Interviewer: What is the target?

Designer: The B5 domain of the phenylalanine-tRNA ligase beta subunit from Archaeoglobus fulgidus. The site is largely helical, mixing hydrophobic and charged residues.

Interviewer: The target sequence is: LDVRFMEVDVDEVNSLLGLSLSAEEIKESLEKMRFSCEIEGEKLKVGIPPYRADIMHEWDVIEDVAIGYGYENITP

The starting antibody Fv is: VH: QVQLQQSGPRLVRPSQTLSLTCAISGDSVNRDFLAQNWIRQSPSRGLEWLGYTYYRSSWYNDYAVSVKSRITVNPDTSRNQFTLQLNSVTPEDTALYYCARGFRRLPPHYWGQGTLVTVSS VL: QSALTQPASVSGSPGQSITISCTGTSSDIGGYDYVSWYQQHPDKAPKVLLYYVDRRPSGVSSRFSGSKSGNTASLTISGLQAEDQADYHCSSYTSDSRHVFGGGTKLTVL

Structure prediction before any mutation:
Amino acid sequence: LDVRFMEVDVDEVNSLLGLSLSAEEIKESLEKMRFSCEIEGEKLKVGIPPYRADIMHEWDVIEDVAIGYGYENITP
Amino acid sequence: QVQLQQSGPRLVRPSQTLSLTCAISGDSVNRDFLAQNWIRQSPSRGLEWLGYTYYRSSWYNDYAVSVKSRITVNPDTSRNQFTLQLNSVTPEDTALYYCARGFRRLPPHYWGQGTLVTVSS
Amino acid sequence: QSALTQPASVSGSPGQSITISCTGTSSDIGGYDYVSWYQQHPDKAPKVLLYYVDRRPSGVSSRFSGSKSGNTASLTISGLQAEDQADYHCSSYTSDSRHVFGGGTKLTVL
């Protein structure tokens, strides 16, 4: 199976999650979810594990940033 | 702090529609990535996820196969609440109903107080 | 019938460890890591113990740990205490964007 890549915008992550994460914090969160991730300015190039057929666009990746960042850290 | 407060009837007759309401305080019902769920619990069937609604540019739903033909979960942004409508109820729908809220793919973090609904004549 | 299979009951003595299993399919537990465990005391709503297989929310004791292998997830409670006596439920996200629960396990601390 081929590895897919998606571009994820740091500002979009923070806007949608209501947070102020750095690119490094987003990268760390995604790596906890078994994504590969490389920082390119204010964007991240995210490698999607081949078994994750449920990841279809940026919004799905951002949801996993929230999971990797931590359930307790994202609840109001 | 986010809180969920349930309301609705505790007795419903067979073949009628069960309607329950969940009011949210401390956050908006249409906050991105958060799903508003209904879950029920009975001694014979345990916990049973019924469905949710979530907002992303528009409202979307997913429903459990077992109730898909009878269920509707609706948001009401003006009242900051969401509702369960379950049509054509039978005594097998007797259960403790919870509203709950969390990320779509994660277990709900916030739970209402529960409403015991009895379906009988 | 519950979509995920749990034992109906387990028991243990204070200080011991116990494990509760939760078996599903490749469409849920086997295909994704969105596996969760809830603790439920009488007359209370369920409380999340673990999510994403083995992650603990803040405030949950490190005595609770999780794992999975194939289609089976496991909750392990070490150093059992009287307050651990409760019902335990597993849940999983599915390939068709739904959530399923196990039938629940009653833990008795003897």

Designer: Numbering runs sequentially along each chain. Antibody residues are marked heavy or light; the others are the target's. Every structure and binding outcome here is computed, not measured.

Interviewer: Take heavy tyrosine 54 to asparagine, heavy tyrosine 110 to aspartate, light tyrosine 34 to lysine and light arginine 55 to leucine. Heavy Tyr54 has no steady contact, and heavy Tyr110 touches Thr75. Light Tyr34 hydrogen-bonds to Arg52 and Asp64, light Arg55 to the Gly68 backbone. Tighter or looser?

Designer: Predicted looser. Light Lys34 pairs with Asp54 but sits near positive Arg52, and the other new residues make little or no contact. No single change can be blamed.

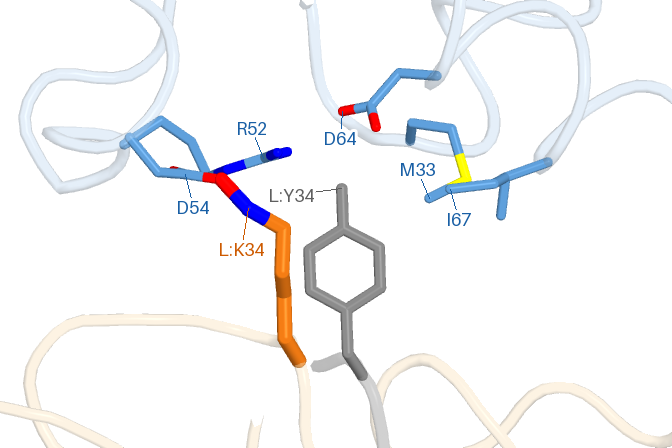
Light tyrosine 34 (gray) to lysine (orange), with target Arg52, Asp54 and Asp64 in blue. These views use one predicted model apiece and draw its polar contacts as dashes; the text goes by what most predictions agree on, which may be fewer bonds.

Interviewer: Now light arginine 55 to phenylalanine. Besides bonding to Gly68, the arginine lies near Lys32. Stronger or weaker?

Designer: Modelled as stronger, so this becomes the parent sequence. The ring lies against Met33 and Ile67, probably replacing charge repulsion with hydrophobic packing.

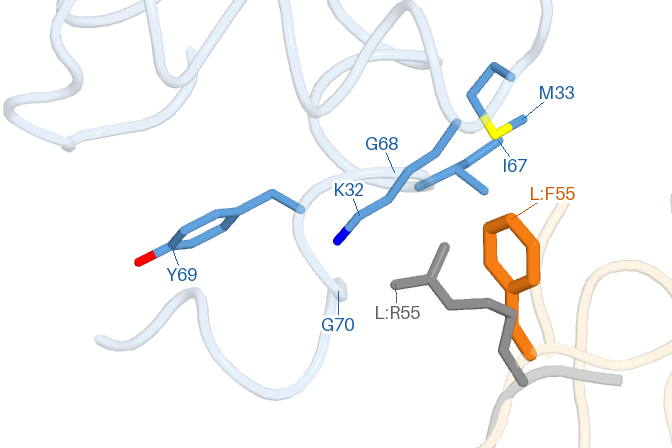
Light arginine 55 to phenylalanine, with target Lys32, Met33 and Ile67.

Interviewer: Light tyrosine 52 to methionine replaces a ring that touches Met33 and Ile67 and hydrogen-bonds to Arg52. Is stronger binding predicted?

Designer: No, it appears weaker. Methionine keeps the packing but loses the hydrogen bond, which may explain the decline.

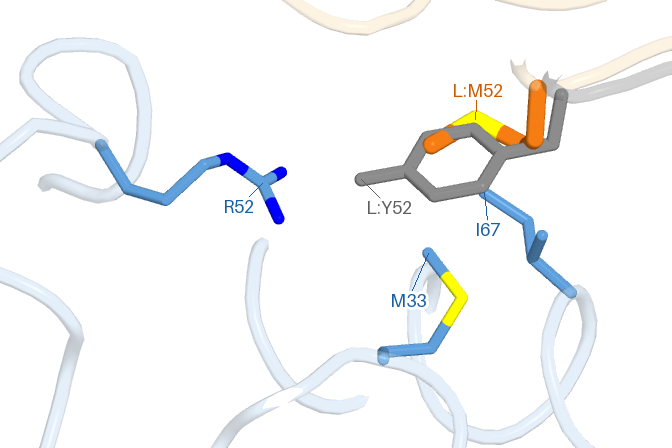
Light tyrosine 52 to methionine, with target Met33, Arg52 and Ile67.

Interviewer: Consider heavy arginine 31 to phenylalanine, heavy phenylalanine 103 to tryptophan, heavy histidine 109 to phenylalanine and light tyrosine 52 to phenylalanine. Heavy Arg31 bonds to the Leu17 backbone, light Tyr52 to Arg52. Heavy Phe103 meets Leu17, Ala66, Tyr71 and Ile74; heavy His109 meets Tyr71 and Glu72. Gain or loss?

Designer: A large predicted loss. The packing mostly survives, but those hydrogen bonds vanish. Their loss or tryptophan's bulk could be responsible.

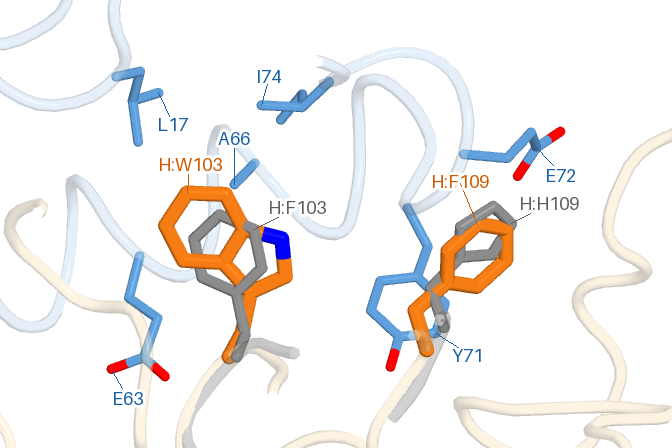
Heavy phenylalanine 103 to tryptophan and histidine 109 to phenylalanine, with target Ala66, Tyr71 and Glu72.

Interviewer: Another mutant combines heavy phenylalanine 33 to arginine, heavy phenylalanine 103 to valine, light phenylalanine 55 to asparagine and light serine 58 to methionine. The rings cover hydrophobic patches, and the serine's backbone bonds to Glu72. Would dropping it mean missing a better binder?

Designer: No, predicted binding falls sharply. The antibody cannot be placed reliably, so its contacts are unknown. Removing so much aromatic surface is a plausible cause.

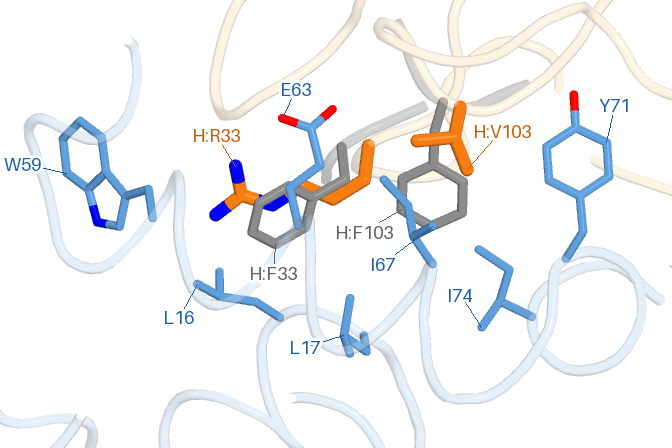
Heavy phenylalanine 33 to arginine and phenylalanine 103 to valine, with target Leu17, Trp59 and Tyr71.

Interviewer: Heavy leucine 34 to isoleucine alters a residue without a lasting target contact. Tighter or looser?

Designer: Neither; computed affinity is about level, and the parent sequence stays. Isoleucine finds no steady partner here either.

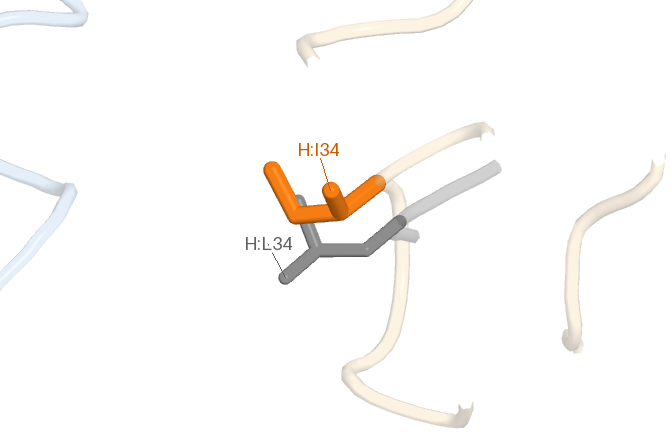
Heavy leucine 34 to isoleucine, with no target residue close enough to draw.

Interviewer: What about heavy phenylalanine 33 to lysine? The ring nestles among Leu16, Leu17, Trp59, Ile62 and Glu63. Stronger or weaker?

Designer: Predicted weaker. Lysine retains only Leu16 and Trp59, suggesting that a flexible, charged chain fills this mostly hydrophobic patch poorly.

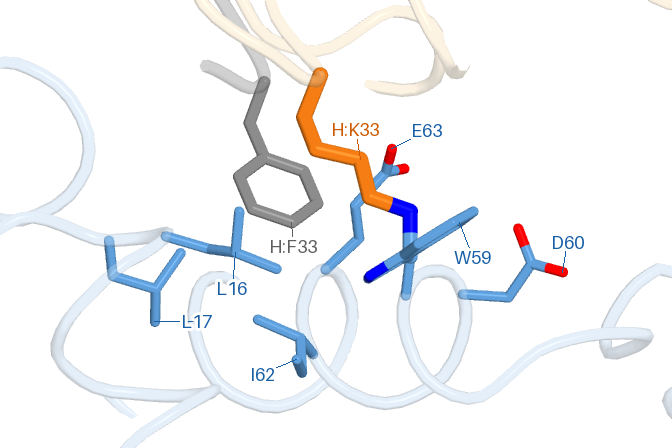
Heavy phenylalanine 33 to lysine, with target Leu16, Leu17, Trp59 and Ile62.

Interviewer: Heavy histidine 109 to isoleucine replaces a residue resting on Tyr71 and Glu72. Is it expected to bind more strongly?

Designer: No, it appears comparable. Isoleucine keeps only Tyr71, so this contact with Glu72 seems dispensable. The histidine stays.

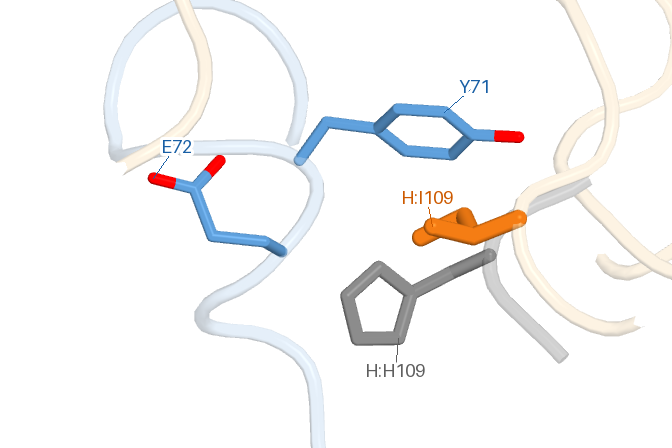
Heavy histidine 109 to isoleucine, with target Tyr71 and Glu72.

Interviewer: Take heavy aspartate 32 to proline, heavy leucine 34 to isoleucine, heavy phenylalanine 103 to leucine and light glycine 31 to methionine. The aspartate touches Leu16, the ring spans Leu17, Ala66, Tyr71 and Ile74, and the others lack steady contacts. Gain or loss?

Designer: A predicted gain, and all four enter the parent sequence. Heavy Leu103 meets Ala66, Ile67 and Tyr71, and heavy Ile34 now reaches Tyr71. Heavy Pro32 grazes Leu16, and light Met31 grazes target Tyr51. Repacking around Tyr71 may help, but the credit cannot be assigned, and the isoleucine alone looks neutral.

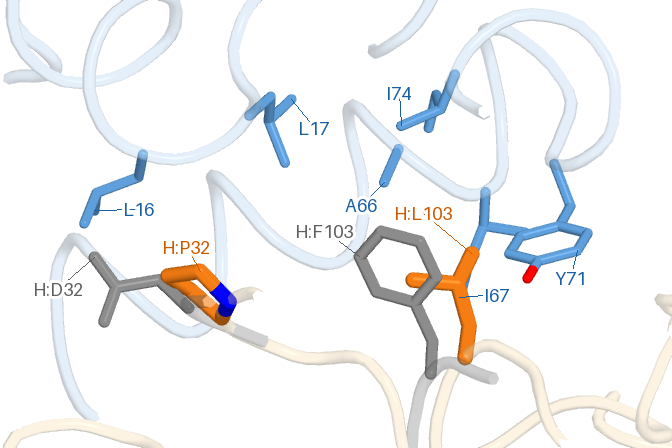
Heavy phenylalanine 103 to leucine and aspartate 32 to proline, with target Leu16, Ile67 and Tyr71.

Interviewer: Light serine 58 to lysine alters the residue whose backbone bonds to Glu72. Would skipping it cost a better binder?

Designer: No, modelled binding is about the same, so serine stays. The bond persists, presumably because it needs no particular side chain.

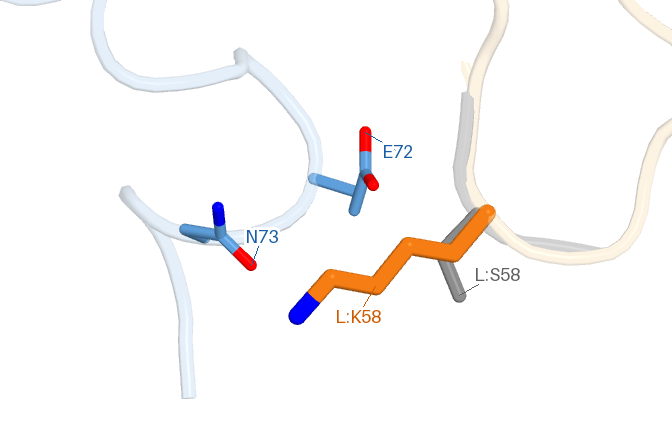
Light serine 58 to lysine, with target Glu72 and Asn73.

Interviewer: Next come heavy tyrosine 60 to glutamine, light phenylalanine 55 to methionine, light serine 97 to glycine and light arginine 98 to lysine. Only the phenylalanine steadily touches the target, at Lys32 and Met33. Tighter or looser?

Designer: Predicted looser. Light Met55 keeps Lys32 but loses Met33, a possible cause, although the other changes could act indirectly.

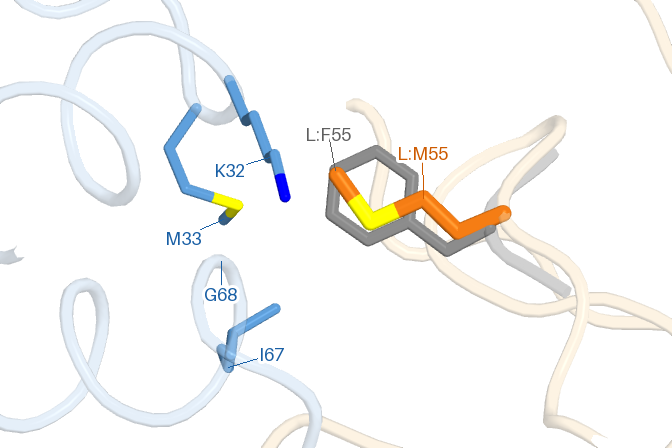
Light phenylalanine 55 to methionine, with target Lys32 and Met33.

Interviewer: Heavy proline 107 to serine alters a loop residue with no steady contact in this parent sequence. Stronger or weaker?

Designer: Computed to be stronger, and it is carried forward. Serine has no steady contact either, so the contacts don't explain the gain.

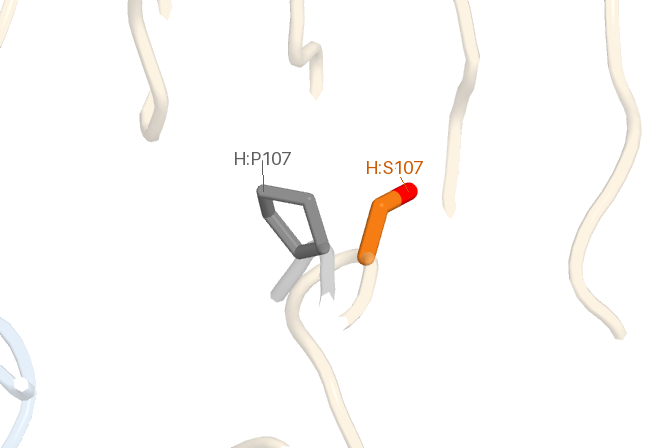
Heavy proline 107 to serine, with no target residue close enough to draw.

Interviewer: In the heavy chain, combine phenylalanine 33 to valine, leucine 103 to isoleucine, arginine 105 to tyrosine and histidine 109 to methionine. The ring covers the Trp59 patch, the leucine and histidine touch Tyr71, and the arginine forms salt bridges with Asp54, Glu63 and Asp64. Is stronger binding predicted?

Designer: No, it appears far weaker. Heavy Ile103 and heavy Met109 still engage Tyr71, but heavy Val33 reaches only Leu17 and Glu63. Heavy Tyr105 hydrogen-bonds to Asp64 without forming salt bridges. Lost packing and charge pairing may both contribute.

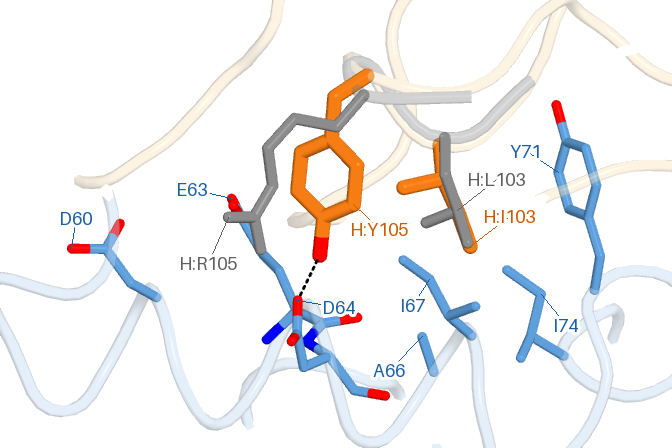
Heavy arginine 105 to tyrosine and leucine 103 to isoleucine, with target Glu63, Asp64 and Tyr71.

Interviewer: Consider heavy phenylalanine 33 to arginine, heavy glycine 102 to alanine, heavy tyrosine 110 to leucine and light tyrosine 32 to methionine. The phenylalanine sits by Trp59 and the glycine brushes Tyr71. Heavy Tyr110 engages Tyr71 and Thr75; light Tyr32 engages Arg52 and Asp54. Gain or loss?

Designer: A large modelled loss. Heavy Arg33 pairs with Glu63 but gives up most of the patch, and both tyrosines' hydrogen bonds disappear. The new salt bridge apparently cannot compensate.

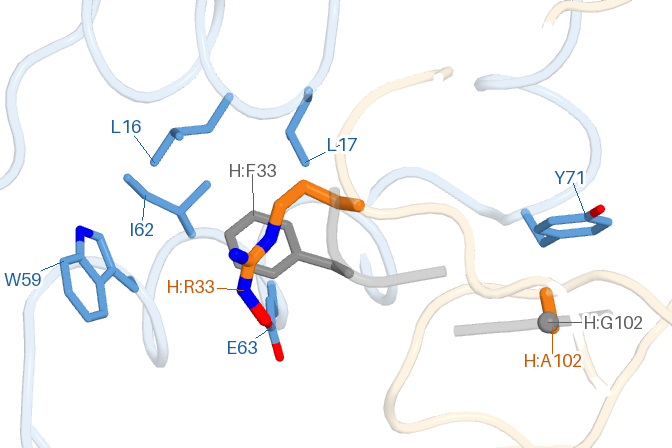
Heavy phenylalanine 33 to arginine and glycine 102 to alanine, with target Trp59, Glu63 and Tyr71.

Interviewer: Heavy glycine 102 to arginine enlarges the residue brushing Tyr71. If I leave it out, do I miss a better binder?

Designer: No, predicted binding declines. Arginine still only skims Tyr71, while heavy Leu103 loses Ile74, perhaps because the added bulk disturbs the loop.

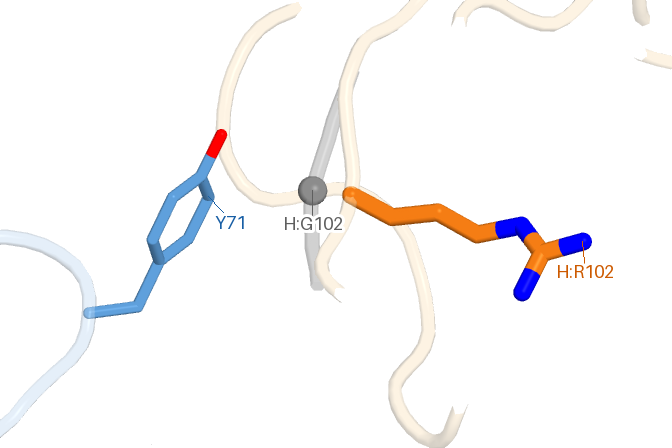
Heavy glycine 102 to arginine, with target Tyr71.

Interviewer: Light phenylalanine 55 to arginine restores the starting residue where the ring touches Lys32, Met33 and Ile67. Tighter or looser?

Designer: Predicted looser. Arginine touches Lys32 and bonds to its backbone but leaves Met33 and Ile67, again suggesting that hydrophobic packing matters here.

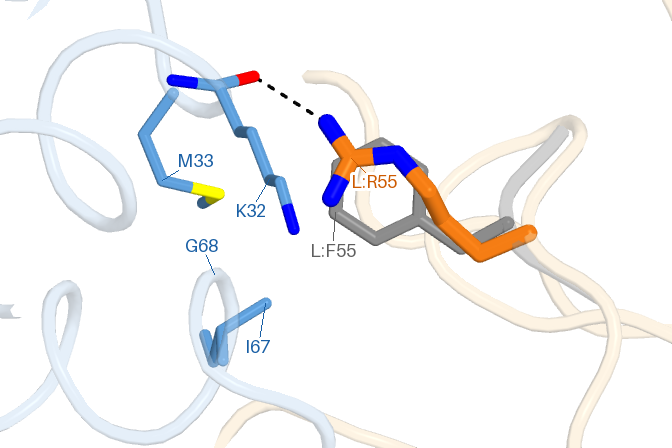
Light phenylalanine 55 to arginine, with target Lys32, Met33 and Ile67.

Interviewer: Which design comes out best?

Designer: The one carrying heavy Pro32, Ile34, Leu103 and Ser107 with light Met31 and Phe55. It is predicted to bind far better than the start, with a confidently modelled interface: VH: QVQLQQSGPRLVRPSQTLSLTCAISGDSVNRPFIAQNWIRQSPSRGLEWLGYTYYRSSWYNDYAVSVKSRITVNPDTSRNQFTLQLNSVTPEDTALYYCARGLRRLSPHYWGQGTLVTVSS VL: QSALTQPASVSGSPGQSITISCTGTSSDIGMYDYVSWYQQHPDKAPKVLLYYVDFRPSGVSSRFSGSKSGNTASLTISGLQAEDQADYHCSSYTSDSRHVFGGGTKLTVL

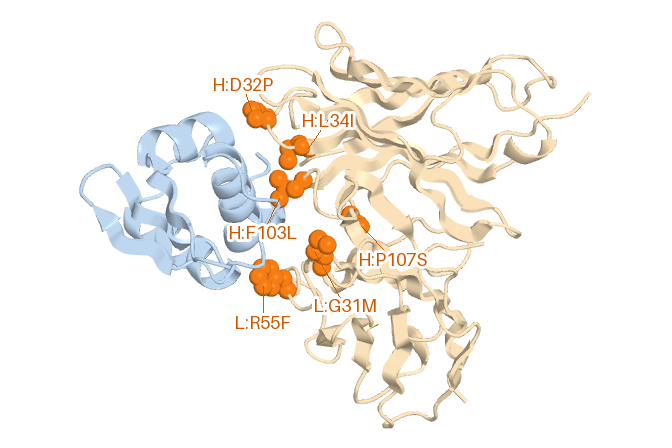
The final complex, target pale blue and antibody pale orange, with changed side chains as orange spheres.

Interviewer: So what does this target want from a binder?

Designer: The predictions favor hydrophobic packing around a charged center. Phenylalanine suits heavy 33, against Leu16, Leu17, Trp59 and Ile62, and light 55, against Met33 and Ile67. Heavy Leu103 fits beside Tyr71, though its benefit is never isolated. Heavy Arg56, Arg104 and Arg105 pair with the target's acidic cluster around Glu63, while light Tyr32, Tyr34 and Tyr52 supply hydrogen bonds around target Arg52 and Asp54. Serine is favored over proline at heavy 107, for unclear reasons.

The predictions argue against positive charge at heavy 33 or light 55, arginine at heavy 102, and replacing the hydrogen-bonding tyrosines.